# Nanobody contacts on a Bacillales transposase family protein

Target, a transposase family protein from Bacillales (possibly a single domain): MKNFEEEYNVFQDALEIPKPWYVFHNELAKEENTLHIYIEYQSGAEFSCPNCGKTGCKVHDIQDQDRTWRHLNFWQYKTILHARMPRVKCESCGKIRTVVIDWERPGAGF

Starting nanobody, with both chains numbered sequentially: QVQLQESGGGLVQAGGSLRLSCAASGSDSDFIAMGWYRQAPGKQREFVAISPRRGARYAGSVKGRFTISRDNAKNTVYLQMNSLEPEDTAVYYCNVKGRDGNYWGQGTQVTVSA

Structure prediction before any mutation:
Amino acid sequence: MKNFEEEYNVFQDALEIPKPWYVFHNELAKEENTLHIYIEYQSGAEFSCPNCGKTGCKVHDIQDQDRTWRHLNFWQYKTILHARMPRVKCESCGKIRTVVIDWERPGAGF
Amino acid sequence: QVQLQESGGGLVQAGGSLRLSCAASGSDSDFIAMGWYRQAPGKQREFVAISPRRGARYAGSVKGRFTISRDNAKNTVYLQMNSLEPEDTAVYYCNVKGRDGNYWGQGTQVTVSA
Repeated sequence: MKNFEEEYNVFQDALEIPKPWYVFHNELAKEENTLHIYIEYQSGAEFSCPNCGKTGCKVHDIQDQDRTWRHLNFWQYKTILHARMPRVKCESCGKIRTVVIDWERPGAGF
Repeated sequence: QVQLQESGGGLVQAGGSLRLSCAASGSDSDFIAMGWYRQAPGKQREFVAISPRRGARYAGSVKGRFTISRDNAKNTVYLQMNSLEPEDTAVYYCNVKGRDGNYWGQGTQVTVSA
């Protein structure tokens, strides 16, 4: 397959970003001393219910705005993570809830 | 696997416009984002624009002049290039980001004459 290249994303690995989340773009803004890391989830992804733990919950909707999180500095650069947070509908609980992530730590909550 | 078909390149005078297209066919279950990169002779390949399922990010050198858009029903990404400058001359590559790596188009030549 000549049109496919395996790619190692050091930030995906170093930040331990788990499936179904993926880093899709990085931007080093040197003049602002900021590293931006953009994260998205794979189409068709399923998540666990934050309340009861039921697996396989499908995305109900996505919040309109990116959430941002300050992470540990990358050398001299402030590191900002960006992602849109989905909500899932849990068929067991009957409620719509925002997915819980733990890969935004440390540095979450500026 | 993903097959990419690029089109829309060519020769244009400075100040002109071109629209690039890239159609993806095959499974897109690992599909995270679609975008464009370019490589001028003697230079490294550089980022131009990328679109996740919604929204866009642009390289600073093209912001305001180029617009990326997607037709998700056709698995097609477009790059509208306006106010072209000779410095935009390059081979433009369609890029589709999957979970384990990237799929690349064959490239289409864009040449902007003074």

All structures and outcomes here are unverified computational predictions, not measurements.

## CDR1, CDR3 and the target's N-terminal strand

F31Y added a hydroxyl to a CDR1 residue that only grazed target S43. With this mutation, binding was likely to be comparable to that of the starting design, which remained the current lead. Y31 made no lasting contact, so the hydroxyl apparently found no partner.

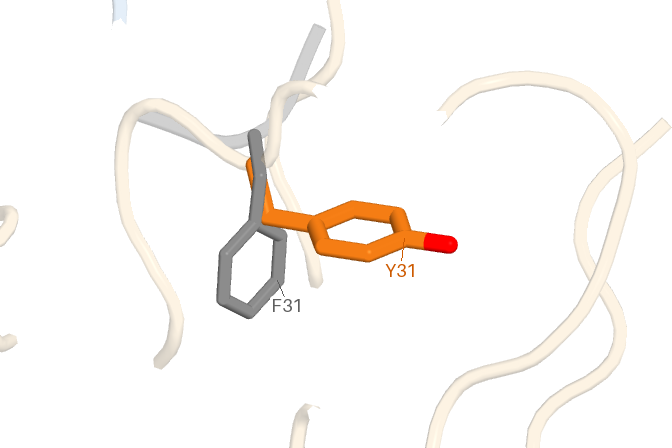
F31Y, with no target residue near enough to draw; close-ups show old side chains in gray, new ones in orange and target residues in blue. Dashes in these pictures mark polar contacts in a single prediction; only those that persist from model to model count as bonds in the text.

G101I put a branched side chain on a CDR3 residue that brushed target F4 through E7. The predicted interface was about as good as the current lead's, and the mutation was not kept. I101 only skimmed target E7, while binder D100 and N102 lost backbone hydrogen bonds to the target. Why those losses cost so little was unclear.

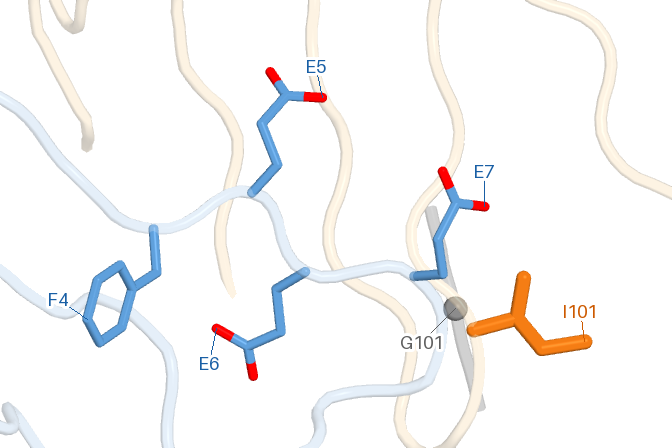
G101I beside target F4, E5, E6 and E7.

S29G+R57G+G101W changed that same glycine, a serine with no stable contact, and CDR2's R57, which lay against target H25 and Y38 and formed a salt bridge with D66. Predicted binding weakened sharply. No reliable pose emerged, and the loss could not be assigned to one mutation.

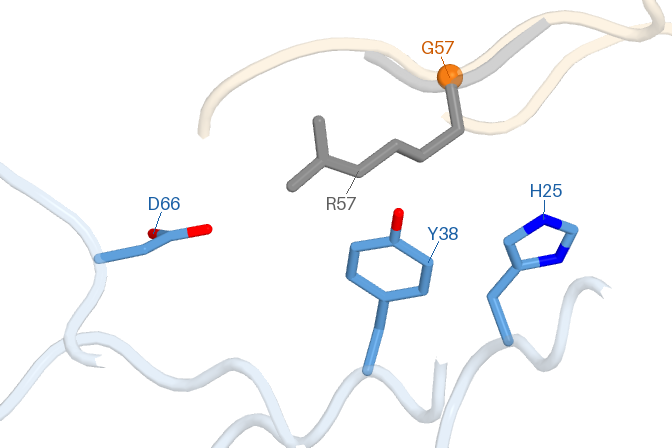
R57G, overlaid on the earlier pose, with target H25, Y38 and D66.

S29G+I32E+Y103I altered the serine again, along with I32, which rested on target Y22 and F24, and Y103, which rested on target F4. Modelled binding came out far weaker than for the current lead, without a dependable pose. Placing a charge against aromatic rings and removing the tyrosine ring were plausible causes, neither tested alone.

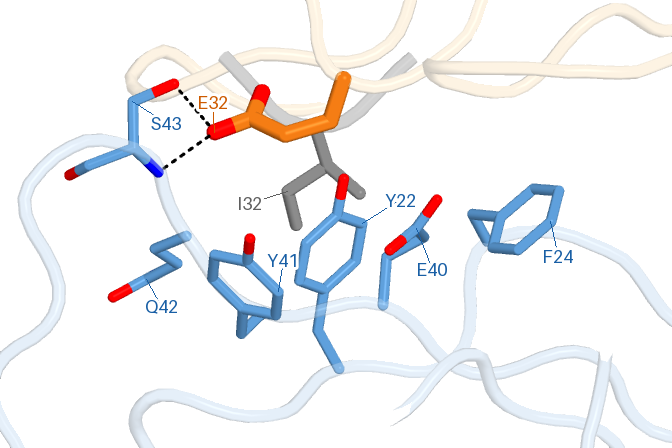
I32E among target Y22, F24, E40, Y41, Q42 and S43.

G101L gave the lightly contacting glycine a leucine side chain. Binding was likely to be comparable, and the current lead stood. The pose shifted: L101 settled against target E6 and binder N102 gained a backbone hydrogen bond to target E7, but binder V2 lost its bond to target N3 and binder I32 left target F24. Gains and losses may have cancelled.

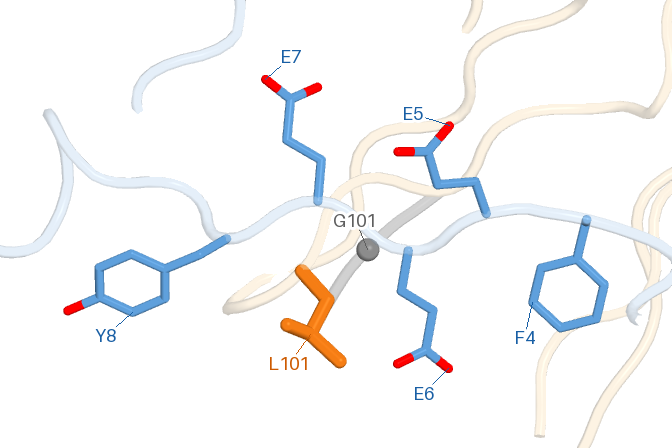
G101L with target F4, E5, E6, E7 and Y8.

## CDR2 and neighboring loops around target F24 and E40

P52D+R54S+R57K replaced a proline lying on target F24 and E40, an arginine near the like charge of target R84, and the arginine on target H25, Y38 and D66. The predicted interface was much worse than the current lead's, with no trustworthy pose. An aspartate beside target E40 could have been repelled, although the other mutations may have contributed.

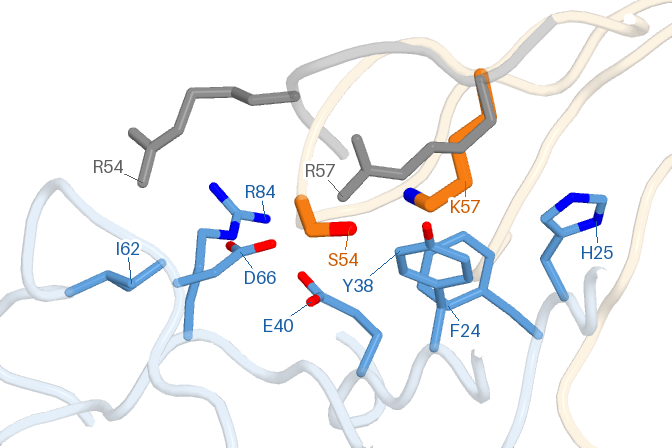
R57K and R54S, overlaid on the earlier pose, with target F24, H25, Y38, E40, I62, D66 and R84.

R53F removed an arginine that formed a salt bridge with target E40, hydrogen-bonded to Y41 and lay against Y41 and S43. Predicted binding held steady, and the current lead was unchanged. F53 retained only the S43 contact, suggesting that the salt bridge was dispensable.

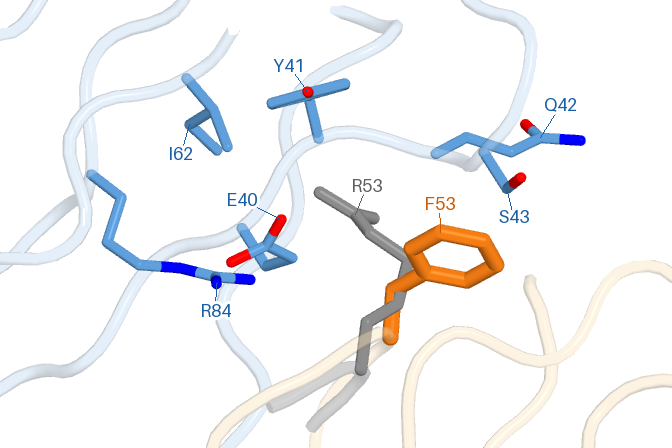
R53F with target E40, Y41, Q42, S43, I62 and R84.

D30E+I32M+R53H changed that arginine, the aspartate hydrogen-bonded to target Q42, and the isoleucine on target Y22 and F24. Modelled binding came out about equal to the current lead's, so none was kept. E30 lost the hydrogen bond, M32 bonded through its backbone to target Y22, and H53 bonded to the backbone of target Y41. With two CDR3 backbone bonds also gone, this looked like an even exchange.

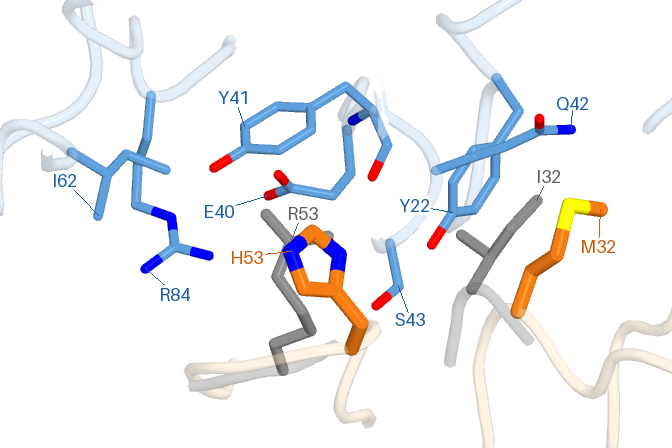
R53H and I32M with target Y22, E40, Y41, Q42, S43, I62 and R84.

R57H substituted a compact ring for the arginine that lay on target H25 and Y38 and paired with D66. Binding was likely to be better, and this candidate became the current lead. H57 gave up the salt bridge but packed against target F24, H25 and Y38 together. A ring probably suited this aromatic patch better than a long, flexible, charged chain.

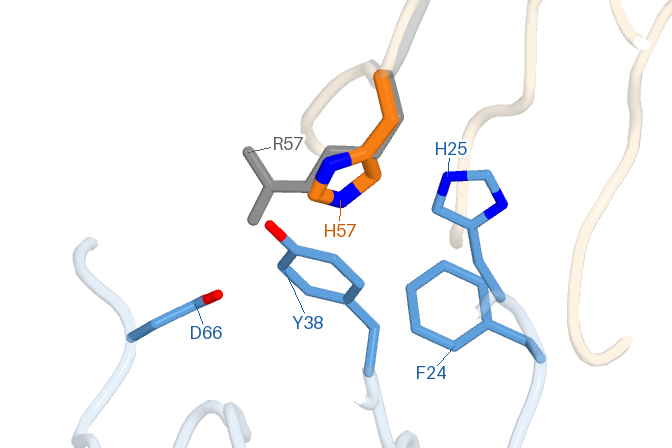
R57H with target F24, H25, Y38 and D66.

D30W+D100L+G101N changed residues that made only glancing contacts in the new lead: D30 with target Q42 and S43, the other two with target F4 through E7. The predicted interface was far worse, and no pose was reliable. Such light contacts did not explain the loss, though altered loop shapes might have.

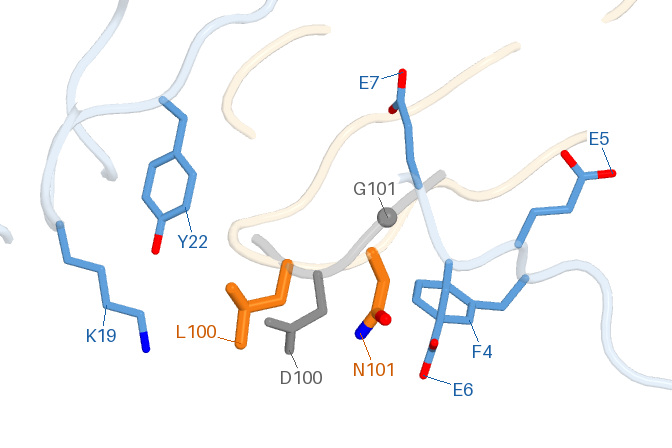
D100L and G101N, overlaid on the earlier pose, with target F4, E5, E6, E7, K19 and Y22.

I50V trimmed a methyl group from a residue resting on target F24 and H25. Predicted binding held steady, and I50 was retained. Valine preserved both contacts, so the extra methyl apparently mattered little.

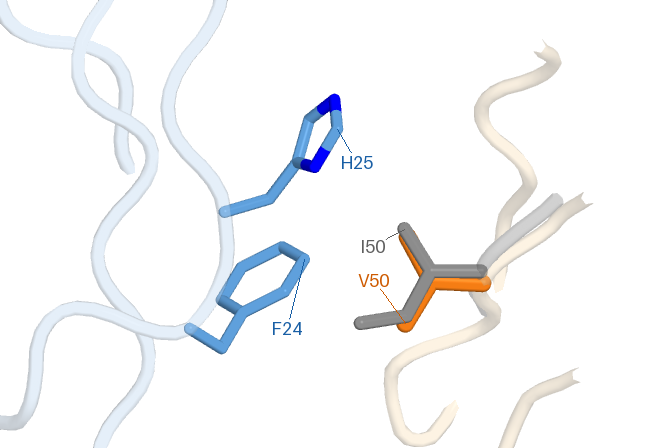
I50V against target F24 and H25.

R54H replaced an arginine that, in the current lead, formed a salt bridge with target D64 and a backbone hydrogen bond to target R84, while sitting near R84's positive charge. Modelled binding came out stronger, and this candidate became the current lead, carrying R57H with it. H54 packed against target I62 and R84. A mostly neutral ring probably relieved the repulsion while filling the space, outweighing the lost bonds.

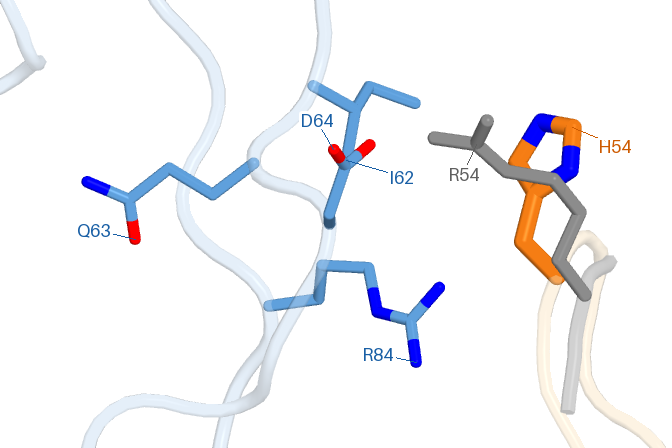
R54H with target I62, Q63, D64 and R84.

P52F+H54D+D100H changed the proline on target F24 and E40, the histidine on target I62 and R84, and the aspartate whose backbone now bonded to target E7. Binding was likely to be much poorer, and no credible pose was found. Crowding at binder position 52 or lost packing at 54 could have been responsible, but neither was isolated.

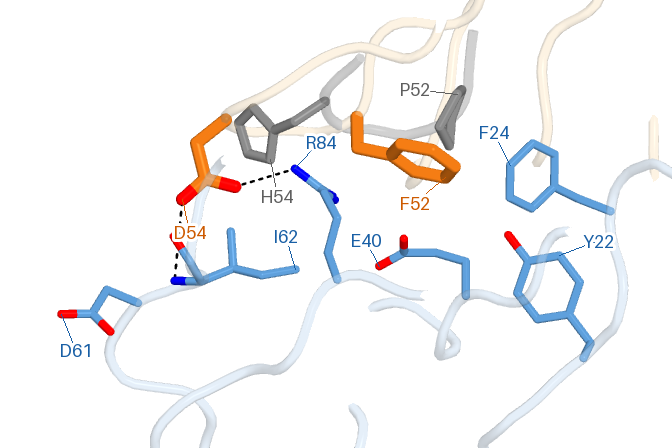
P52F and H54D, overlaid on the earlier pose, with target Y22, F24, E40, D61, I62 and R84.

## CDR1 and CDR3 at target Y22 and E7

I32F enlarged a residue then touching target Y22, F24 and E40. The predicted interface roughly matched the current lead's, and the mutation was set aside. F32 traded target F24 for Q42, and binder D30 gained a backbone hydrogen bond to target S43. Losses at binder V2, P52 and R99 may have offset these gains.

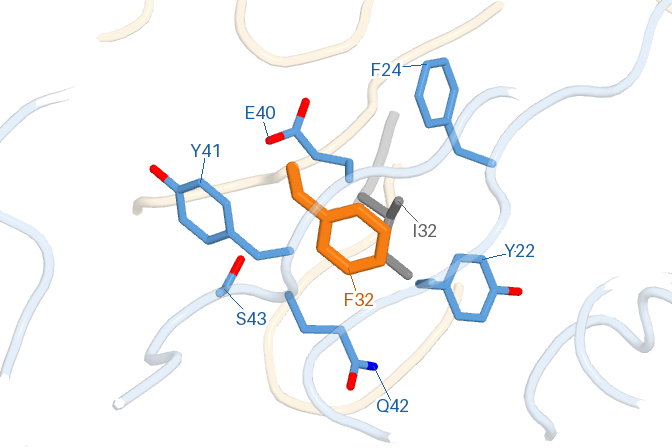
I32F with target Y22, F24, E40, Y41, Q42 and S43.

D100T removed the charge from a residue joined backbone to backbone with target E7. Predicted binding held steady, leaving the current lead in place. The bond survived, as expected for a main-chain contact, and framework R45 gained a salt bridge to target E5 without evident benefit.

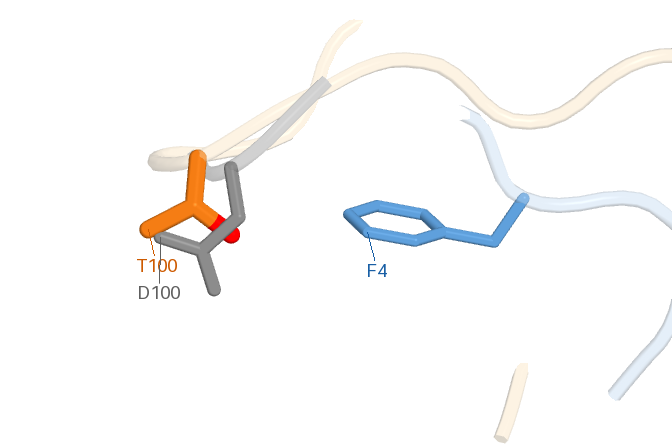
D100T near target F4.

F31G+I32F+N102R changed a phenylalanine without stable contacts, the isoleucine on target Y22, F24 and E40, and an asparagine hydrogen-bonded to target E7 and to the backbone of E5. Modelled binding came out far stronger, and this candidate became the current lead. R102 kept the backbone bond and formed a salt bridge with target E7, while binder K97 lost its own. Binder F32 and A33 made backbone hydrogen bonds to target Y22, and binder R45 paired with target E5.

Arginine plausibly suited the acidic strand, and glycine may have let CDR1 settle against target Y22. I32F alone had made little difference and the other two were never tested separately, so the credit belonged to the combination.

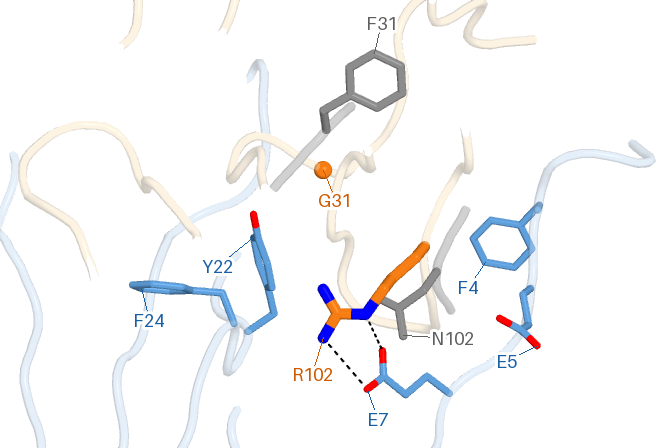
N102R and F31G with target F4, E5, E7, Y22 and F24.

## The interface as a whole

The best design carried F31G+I32F+R54H+R57H+N102R and was predicted to bind far better than the start, in a confidently modelled pose: QVQLQESGGGLVQAGGSLRLSCAASGSDSDGFAMGWYRQAPGKQREFVAISPRHGAHYAGSVKGRFTISRDNAKNTVYLQMNSLEPEDTAVYYCNVKGRDGRYWGQGTQVTVSA

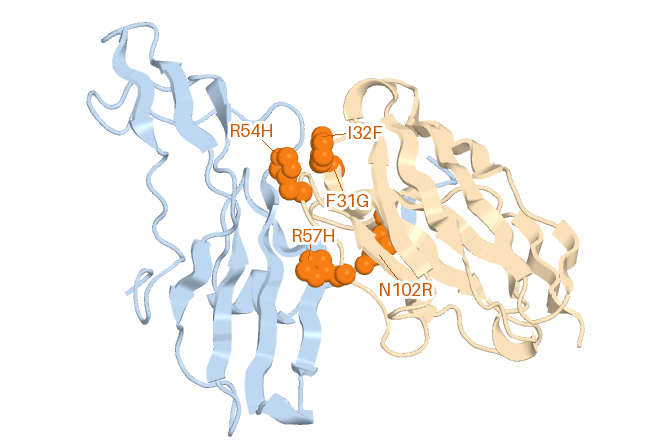
The final complex, with the target in pale blue, the binder in pale orange and side chains that differ from the start as orange spheres.

The predictions favored hydrophobic or ring-shaped side chains over target F24, H25 and Y38, supplied by binder A33, F47, I50, P52 and H57. They also favored histidine over arginine at binder position 54, against target I62 and R84. Both histidine mutations improved predicted binding despite sacrificing a salt bridge.

Along target N3 to E7, the favored design combined backbone hydrogen bonds from binder V2, D100, R102 and W104 with positive side chains at 45 and 102 and an aromatic ring at 103 over target F4. Target Y22 was held by binder F32, A33, K97 and R99, with glycine at neighboring position 31. Binder R53 engaged target E40 through Q42, though phenylalanine had been tolerated there.

The predictions argued against a positive charge beside target R84 and showed no benefit from isoleucine or leucine at binder position 101. More tentatively, because the evidence came only from combined mutations, they disfavored acidic residues at binder positions 32, 52 and 54, a bulky ring at 52, and removal of the side chain at 57.